The starting design was a 90-residue minibinder that laid two helices against a thioesterase domain-containing protein from Gammaproteobacteria. All structures and outcomes described here are a model's predictions, plausible but not checked by experiment.

Target sequence, possibly one domain of the protein: MSSFPRQPAAEQRPASFQEFIGLERWTDAGGVARVRLGHRPELMNYLQQLHGGVLMSVLDAAMAQAIRACLPDCSMVTIDMATHFMGSARGELRAVGRVVRRTRTICFCTAEICNEDGEVIAMASGSFRYRAAKP

Starting binder sequence: SRSYREELEKRADYQVFMLLMREAKEFLRRRSGRGGSDSDSDSDEEEDEEEEKEDLKEDIKDMKEFLKEQGLDEFAEELEDLLKELNENN

This is the structural model for those sequences.
């Protein structure tokens, strides 16, 4: 059995991939799982387009956050993910995630990303294996 | 009712069914290969495997009942067969 890496107390390196790329994630007062990615010029190509892998990372984080909204201390791994890229990223990106179906071992989730104008620029669905954290 | 939401839920159900089938077959394959030469096992691994088996069996039972409710008896029977194999490997 393995566990996800814990965030280190030290500030010398990012605790996770999500922290490295600068994702903010939270569950709002209404229980909605949210992710925000501010402008990161180092993640843009020369045509001012955000790498598709970054968009997938935002979508994965939003789906994982949706699971954490239900199960705050679980460990999880992504099994699969299907992404539809619909538009160009502009400015700050905001994503929401949702759990569609949950069993004792599997969650199926969706997520979508909007640009500043509210236009959906990418969507995903994915499956996760999860386990409740042991005390 | 909203057809997009219904389609999404059907996709989720199908995906969960396929994943449970795969996970059960992988569990049985792992136990079969280990059962012939298990001198390295310790008590923590045995407890984790038993918890994994019980969670998997309960998920399969729930999905089987759901499939019966949907009139998909052939698929429910596939899960029943896997439950029998999981029980035989106690």
């Amino acid at each position: 059995m393995s566990s996800f890496p814990r965030q280190p107390a030290a500030e010398q390196r990012p605790a996770s991939f999500q922290e490295f790329i600068g994702l903010e994630r939270w569950t709002d007062a209404g229980g909605v799982a949210r992710v925000r990615l501010g402008h990161r010029p180092e993640l843009m190509n020369y045509l001012q387009q955000l790498h598709g892998g970054v968009l997938m990372s935002v979508l994965d984080a939003a789906m994982a956050q949706a699971i954490r909204a239900c199960l705050p201390d679980c460990s999880m791994v992504t099994i699969d993910m299907a992404t539809h890229f619909m538009g160009s990223a502009r400015g700050e990106l905001r994503a929401v995630g949702r759990v569609v179906r949950r069993t004792r071992t599997i969650c199926f989730c969706t997520a979508e990303i909007c640009n500043e104008d509210g236009e959906v620029i990418a969507m995903a669905s994915g499956s996760f294996r999860y386990r409740a954290a042991k005390p | 009712s909203r057809s997009y939401r219904e389609e999404l839920e059907k996709r989720a159900d199908y995906q969960v069914f396929m994943l449970l089938m795969r996970e059960a077959k992988e569990f049985l394959r792992r136990r079969s290969g280990r059962g012939g030469s298990d001198s390295d096992s310790d008590s923590d691994e045995e407890e984790d495997e038993e918890e994994e088996k019980e969670d998997l069996k309960e998920d399969i039972k729930d999905m089987k009942e759901f499939l019966k409710e949907q009139g998909l008896d052939e698929f429910a029977e596939e899960l029943e067969d896997l439950l029998k194999e999981l029980n035989e490997n106690n």

The binder's first helix lay across the target's strands. Its Leu8, Ala12, Leu19 and Leu20 rested on a surface formed by the target's Ile79, Val100, Ile106, Phe108 and Thr110, while its Asp13 and Glu23 made salt bridges to the target's Arg101 and Arg129. The second helix presented Glu58, Asp59 and Asp62 to the target's loop of Thr103, Arg104 and Thr105. Each trial made a replacement in the best binder so far, called the parent, and was compared with it.

Trial 1, A12L, was predicted to impair binding severely. The binder's Ala12, in the first helix, had sat against the target's Val100 and Phe108, and with leucine the model found no reliable placement for the binder. Probably a methyl group fitted where a branched chain could not.

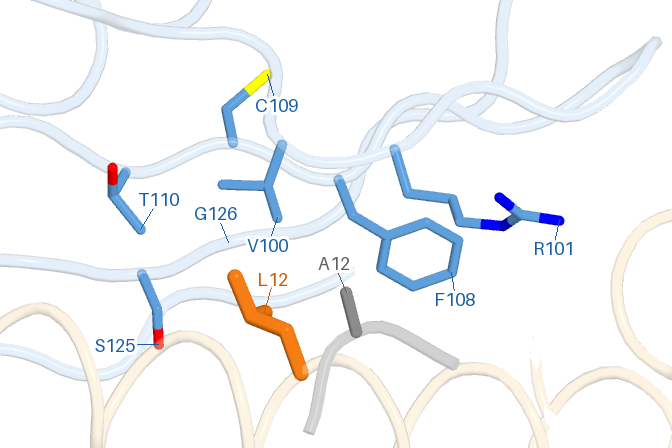
A12L near the target's Val100, Phe108 and Thr110, with the old side chain gray, the new one orange and target residues blue. In every panel, a dashed line is a polar contact in that particular model; some don't hold up in repeat predictions, and the text doesn't count them.

In trial 2, A12W also brought a large predicted loss of binding. Alanine's contacts with the target's Val100 and Phe108 again gave way to an uncertain pose. Both replacements were hydrophobic, so size was the likely problem.

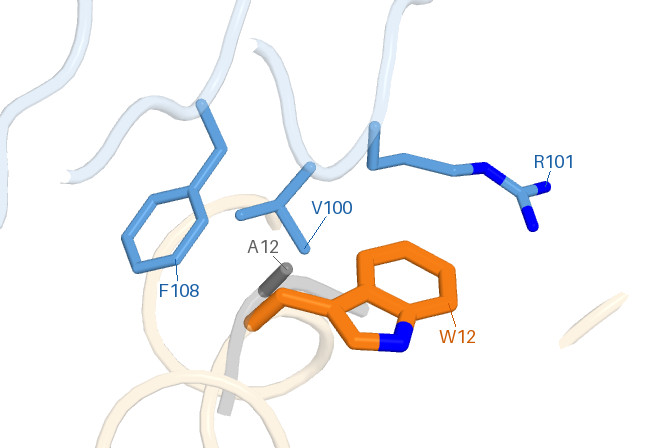
A12W beside the target's Val100, Arg101 and Phe108.

E23T, in trial 3, left predicted binding about the same. Threonine gave up the first-helix salt bridge to the target's Arg129 and made no lasting contact of its own, suggesting that this charge pair contributed little. The parent was kept.

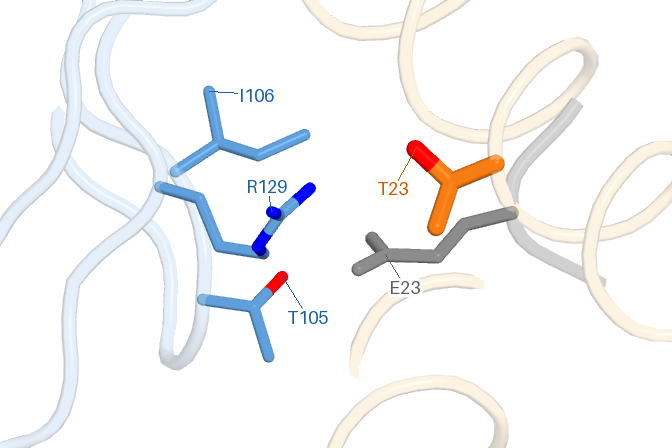
E23T with the target's Thr105, Ile106 and Arg129.

Trial 4 introduced D62I, which was predicted to improve binding greatly. On the second helix, aspartate had formed a salt bridge with the target's Arg104; isoleucine instead packed against both Thr103 and Arg104 of that loop. The binder's Ala12 and Asp13 also gained packing on the target's Arg101, and its Val16 on the target's Ile106, while hydrogen bonds to the target's Ser125 and Asp80 and a salt bridge to its Arg131 disappeared. Close packing on the loop was apparently worth more than an exposed charge pair. D62I was carried forward.

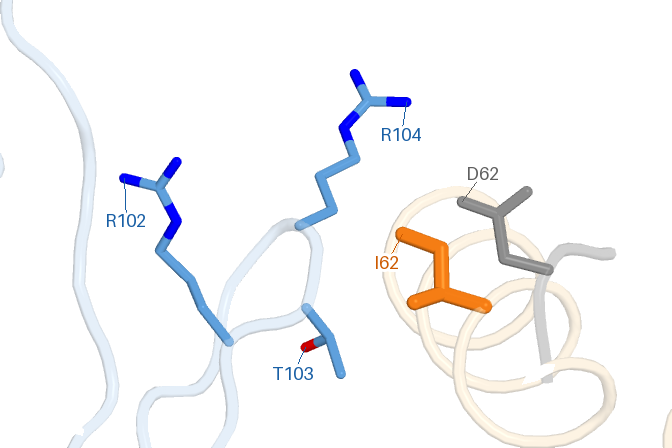
D62I at the target's Arg102, Thr103 and Arg104.

With E9D, trial 5 was predicted to impair binding. The first helix's Glu9 had only grazed the target's Val100 and Arg101, whereas the shorter aspartate packed on Arg101 and formed a salt bridge with it. These contacts did not explain the loss, but showed that an added salt bridge need not be a gain.

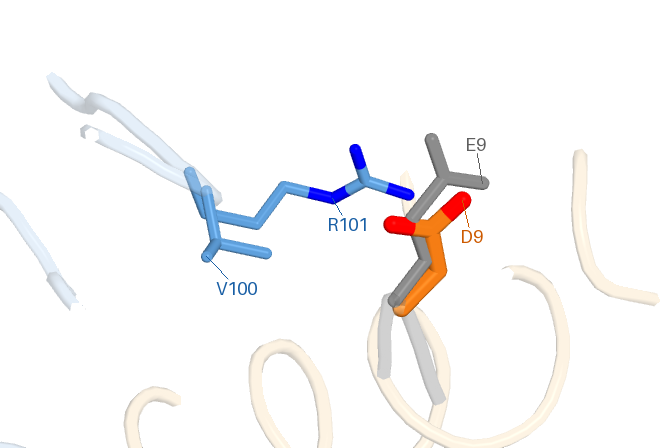
E9D next to the target's Val100 and Arg101.

Predicted binding also fell with D13F in trial 6. The first helix's Asp13 had packed on the target's Arg101 and paired with its charge; phenylalanine touched Arg101 and Phe108 but could form no salt bridge. The binder shifted, bringing its Tyr4 onto the target's His84 and Met86 and taking its Ala12 off the target's Val100. The charge pair may have helped hold the helix in register.

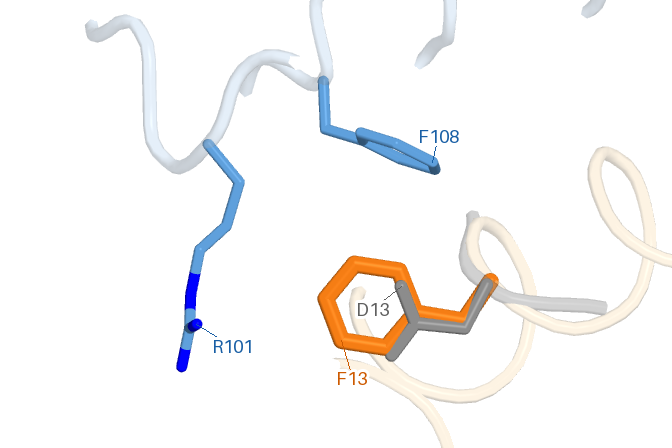
D13F with the target's Arg101 and Phe108, the old binder laid onto the new pose.

Trial 7, E58Q, made no appreciable difference to predicted binding. Glutamate and glutamine both packed on the target's Arg104 from the second helix, so the negative charge seemed dispensable there. The parent stayed.

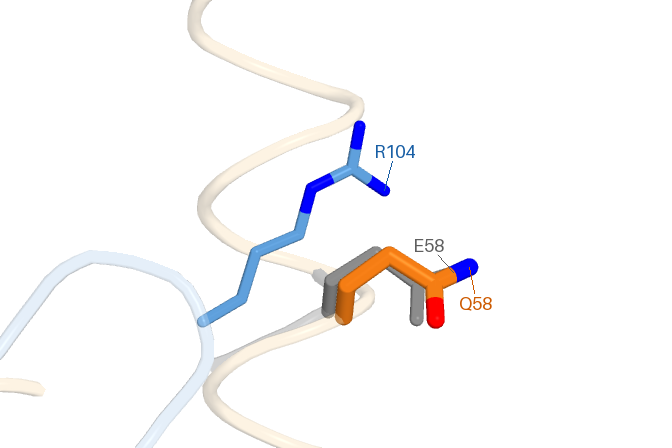
E58Q against the target's Arg104.

In trial 8, V16H was predicted to impair binding badly. The parent's Val16, in the first helix, lay on the target's Ile106 and Phe108, and the histidine variant could not be placed with confidence. A larger, polar ring probably suited this hydrophobic patch poorly.

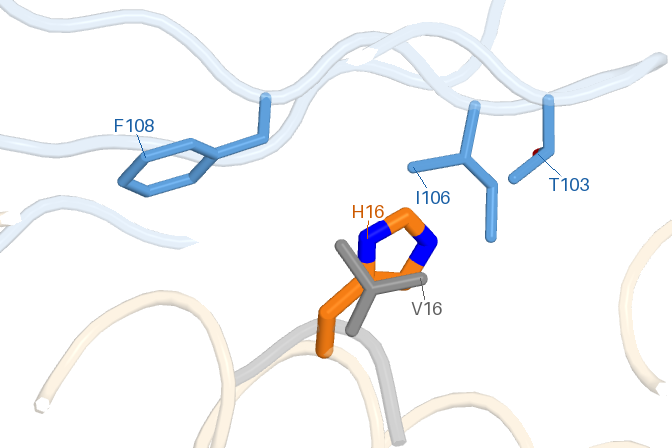
V16H near the target's Thr103, Ile106 and Phe108.

L20K, the replacement in trial 9, caused a steep drop in predicted binding. A turn further along that helix, Leu20 had packed on the target's Ile106; with lysine, no dependable pose emerged. Putting a positive charge against a hydrophobic residue, on an arginine-rich surface, was a plausible cause.

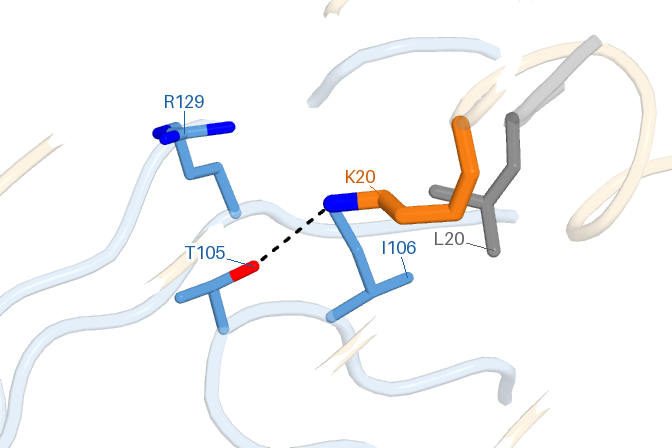
L20K with the target's Thr105, Ile106 and Arg129.

Trial 10 made M63I and was predicted to improve binding. Both side chains packed on the target's Thr103 from the second helix. No contact was gained, and the binder's Ile62 lost its packing on the target's Arg104, as did its Ala12 and Asp13 on the target's Arg101. The contacts thus offered no clear reason, although the less flexible isoleucine may have fitted the threonine better. The new parent carried D62I+M63I.

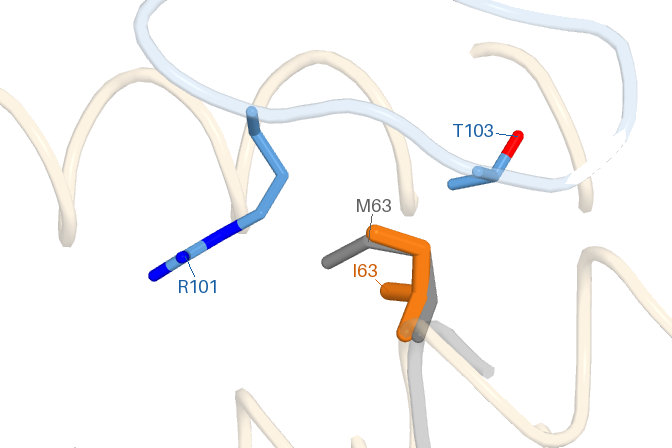
M63I beside the target's Arg101 and Thr103.

Trial 11 repeated A12L on this parent, and it was again predicted to impair binding severely. Where alanine had nestled against the target's Val100 and Phe108, leucine left the pose unresolved. The changes on the second helix had evidently made no extra room here.

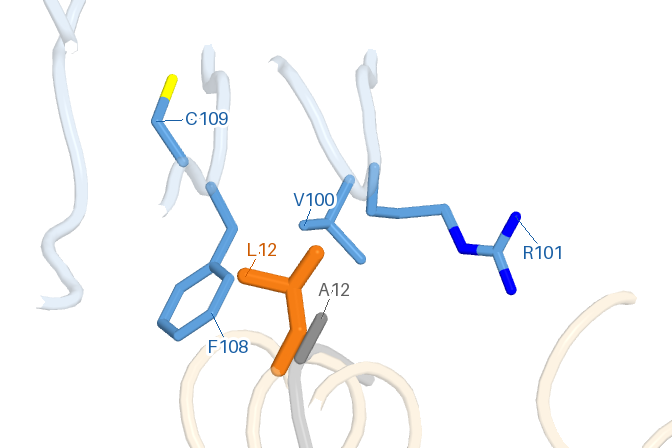
A12L near the target's Val100, Arg101 and Phe108, the variant laid onto the earlier design's pose.

Predicted binding was essentially unchanged by E23F in trial 12. The ring exchanged glutamate's salt bridge with the target's Arg129 for packing on its Ile79 and Ile106, while the binder's Leu19 lost contact with that same Ile106. With acidic, small polar and aromatic residues all faring alike, this position appeared permissive. The parent was retained.

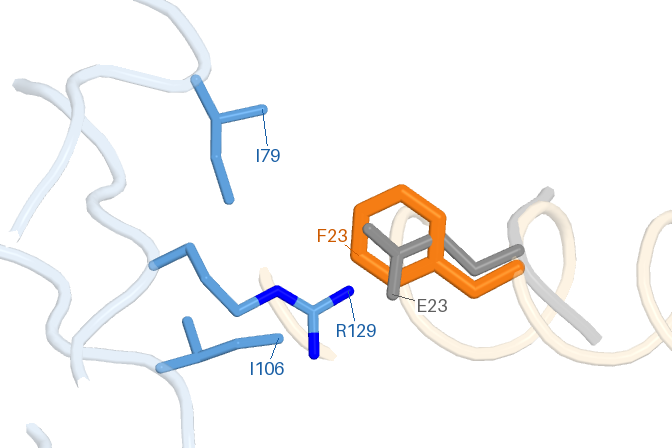
E23F with the target's Ile79, Ile106 and Arg129.

In trial 13, L8M had little effect on predicted binding and was not kept. Early in the first helix, methionine covered the target's Val100 and Thr110 as leucine had. Either medium-sized hydrophobic chain seemed adequate.

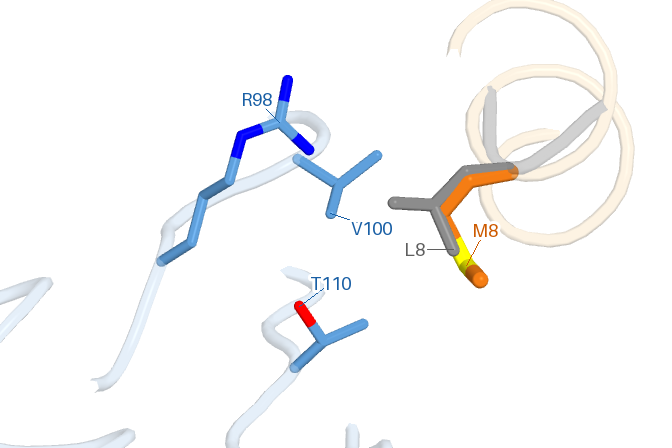
L8M near the target's Arg98, Val100 and Thr110.

Q70F, in trial 14, was predicted neither to improve nor to impair binding. Both side chains merely brushed the target's Arg101 from the second helix, probably too lightly for their chemistry to matter. The parent stood.

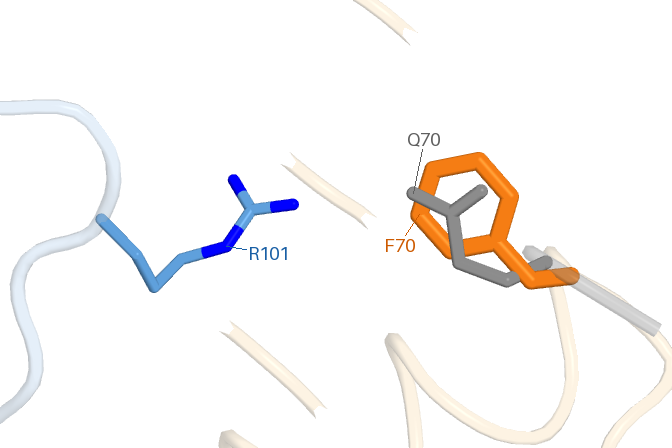
Q70F near the target's Arg101.

Trial 15, I63H, was predicted to impair binding. Isoleucine had packed on the target's Thr103, which histidine hardly reached, and renewed contact between the binder's Ile62 and the target's Arg104 did not compensate. Together with the methionine result, this suggested a preference for a compact aliphatic side chain.

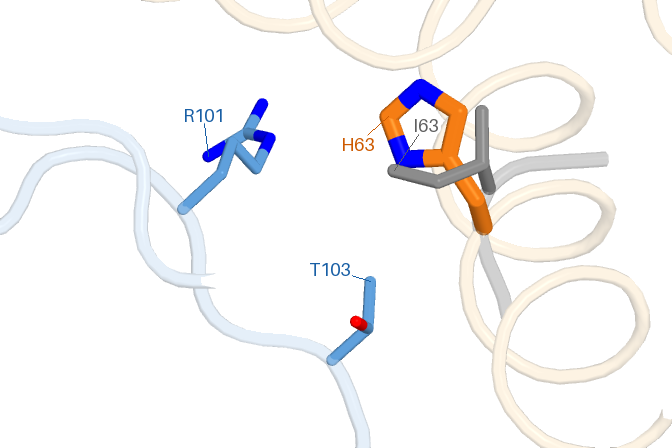
I63H with the target's Arg101 and Thr103.

Y4F left predicted binding much as it was in trial 16. Near the start of the first helix, neither ring held a steady contact with the target, so the hydroxyl presumably had little to do. The replacement was not adopted.

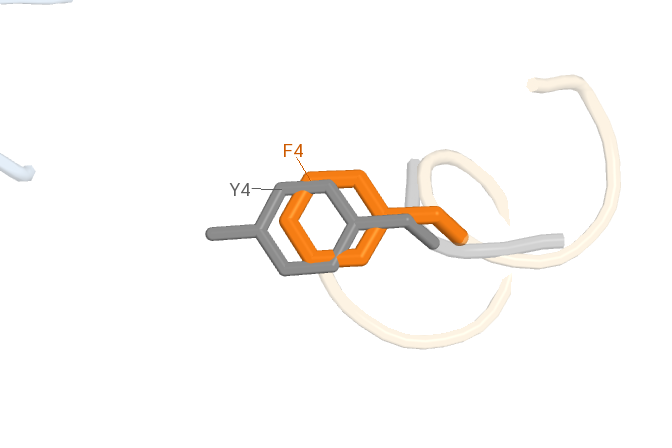
Y4F, with no target residue close enough to be drawn.

In trial 17, L19F was predicted to impair binding sharply. The first helix's Leu19 had spanned the target's Ile79 and Ile106, but with phenylalanine the model settled on no trustworthy arrangement. Since both residues were hydrophobic, the rigid ring's size or shape was the likely obstacle.

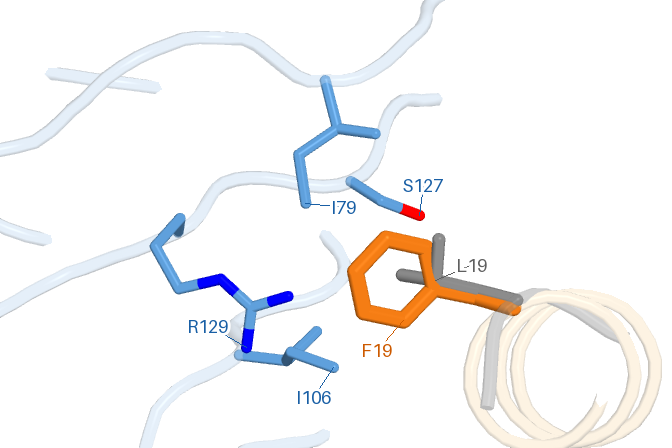
L19F near the target's Ile79, Ile106, Ser127 and Arg129, the variant laid onto the earlier design's pose.

A large loss of predicted binding followed D13M in trial 18. Methionine abandoned the salt bridge to the target's Arg101 and packed on its Phe108. The binder slid, its Leu8 moving to the target's Met123 and Ala124, and both its Leu8 and Ala12 leaving the target's Val100. Both hydrophobic replacements of Asp13 had displaced the binder, supporting the idea that the aspartate set its position.

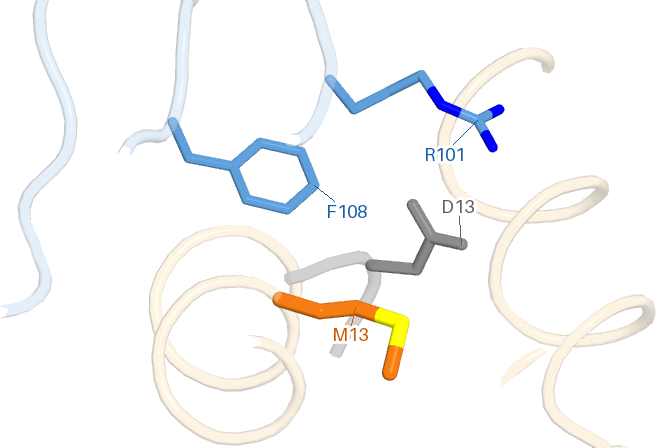
D13M with the target's Arg101 and Phe108.

Trial 19, I62T, was about neutral for predicted binding, and the parent was kept. Threonine packed on the target's Thr103 as isoleucine had. Both are uncharged and branch at the beta carbon, so the earlier gain over aspartate may have reflected shape or the removal of charge more than hydrophobicity itself.

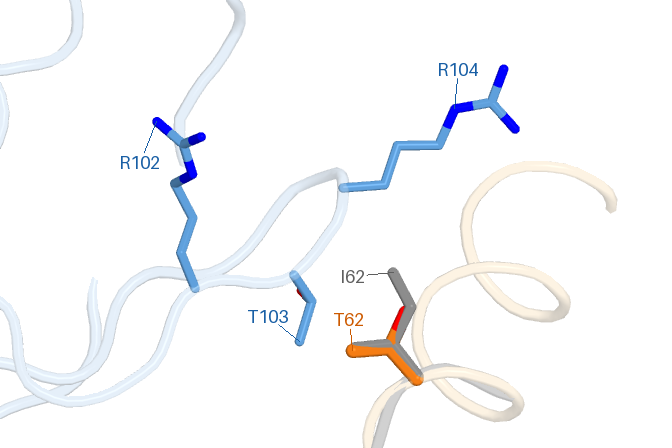
I62T at the target's Arg102, Thr103 and Arg104.

The best design overall was D62I+M63I, which had a confidently modelled interface and was predicted to bind far better than the starting design.

Final binder sequence: SRSYREELEKRADYQVFMLLMREAKEFLRRRSGRGGSDSDSDSDEEEDEEEEKEDLKEDIKIIKEFLKEQGLDEFAEELEDLLKELNENN

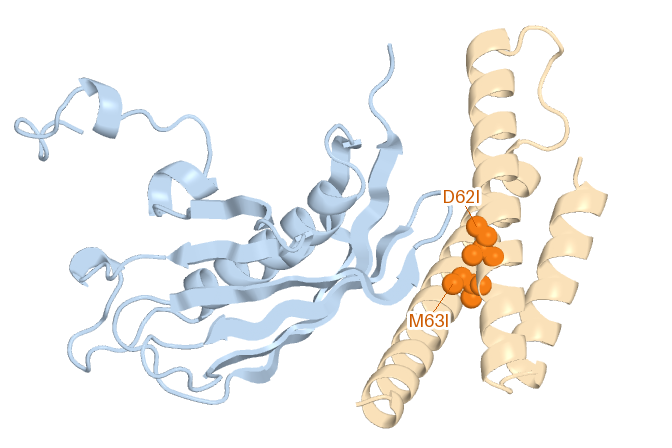
The final complex, with the target pale blue, the binder pale orange and the side chains that differ from the start as orange spheres.

For this target, the predictions favored a closely fitted hydrophobic stripe on the binder's first helix: leucine or methionine at position 8, alanine at 12, valine at 16, and leucines at 19 and 20, covering the target's Ile79, Val100, Ile106, Phe108 and Thr110. Beside that stripe, they favored keeping the binder's Asp13 paired with the target's Arg101.

On the second helix, they favored compact, uncharged side chains against the target's Thr103, with isoleucine or threonine at 62 and isoleucine at 63. The binder's Asp59 hydrogen-bonded to the same loop and paired with the target's Arg129, though its importance was never tested. Binder positions 4, 23, 58 and 70 tolerated the replacements tried without gaining from them.

The predictions argued against bulk at binder positions 12 and 19, histidine at 16 or 63, lysine at 20, hydrophobic residues at 13, and aspartate at 9 or 62. Although the target's surface was rich in arginine, they favored a good fit over simply accumulating salt bridges.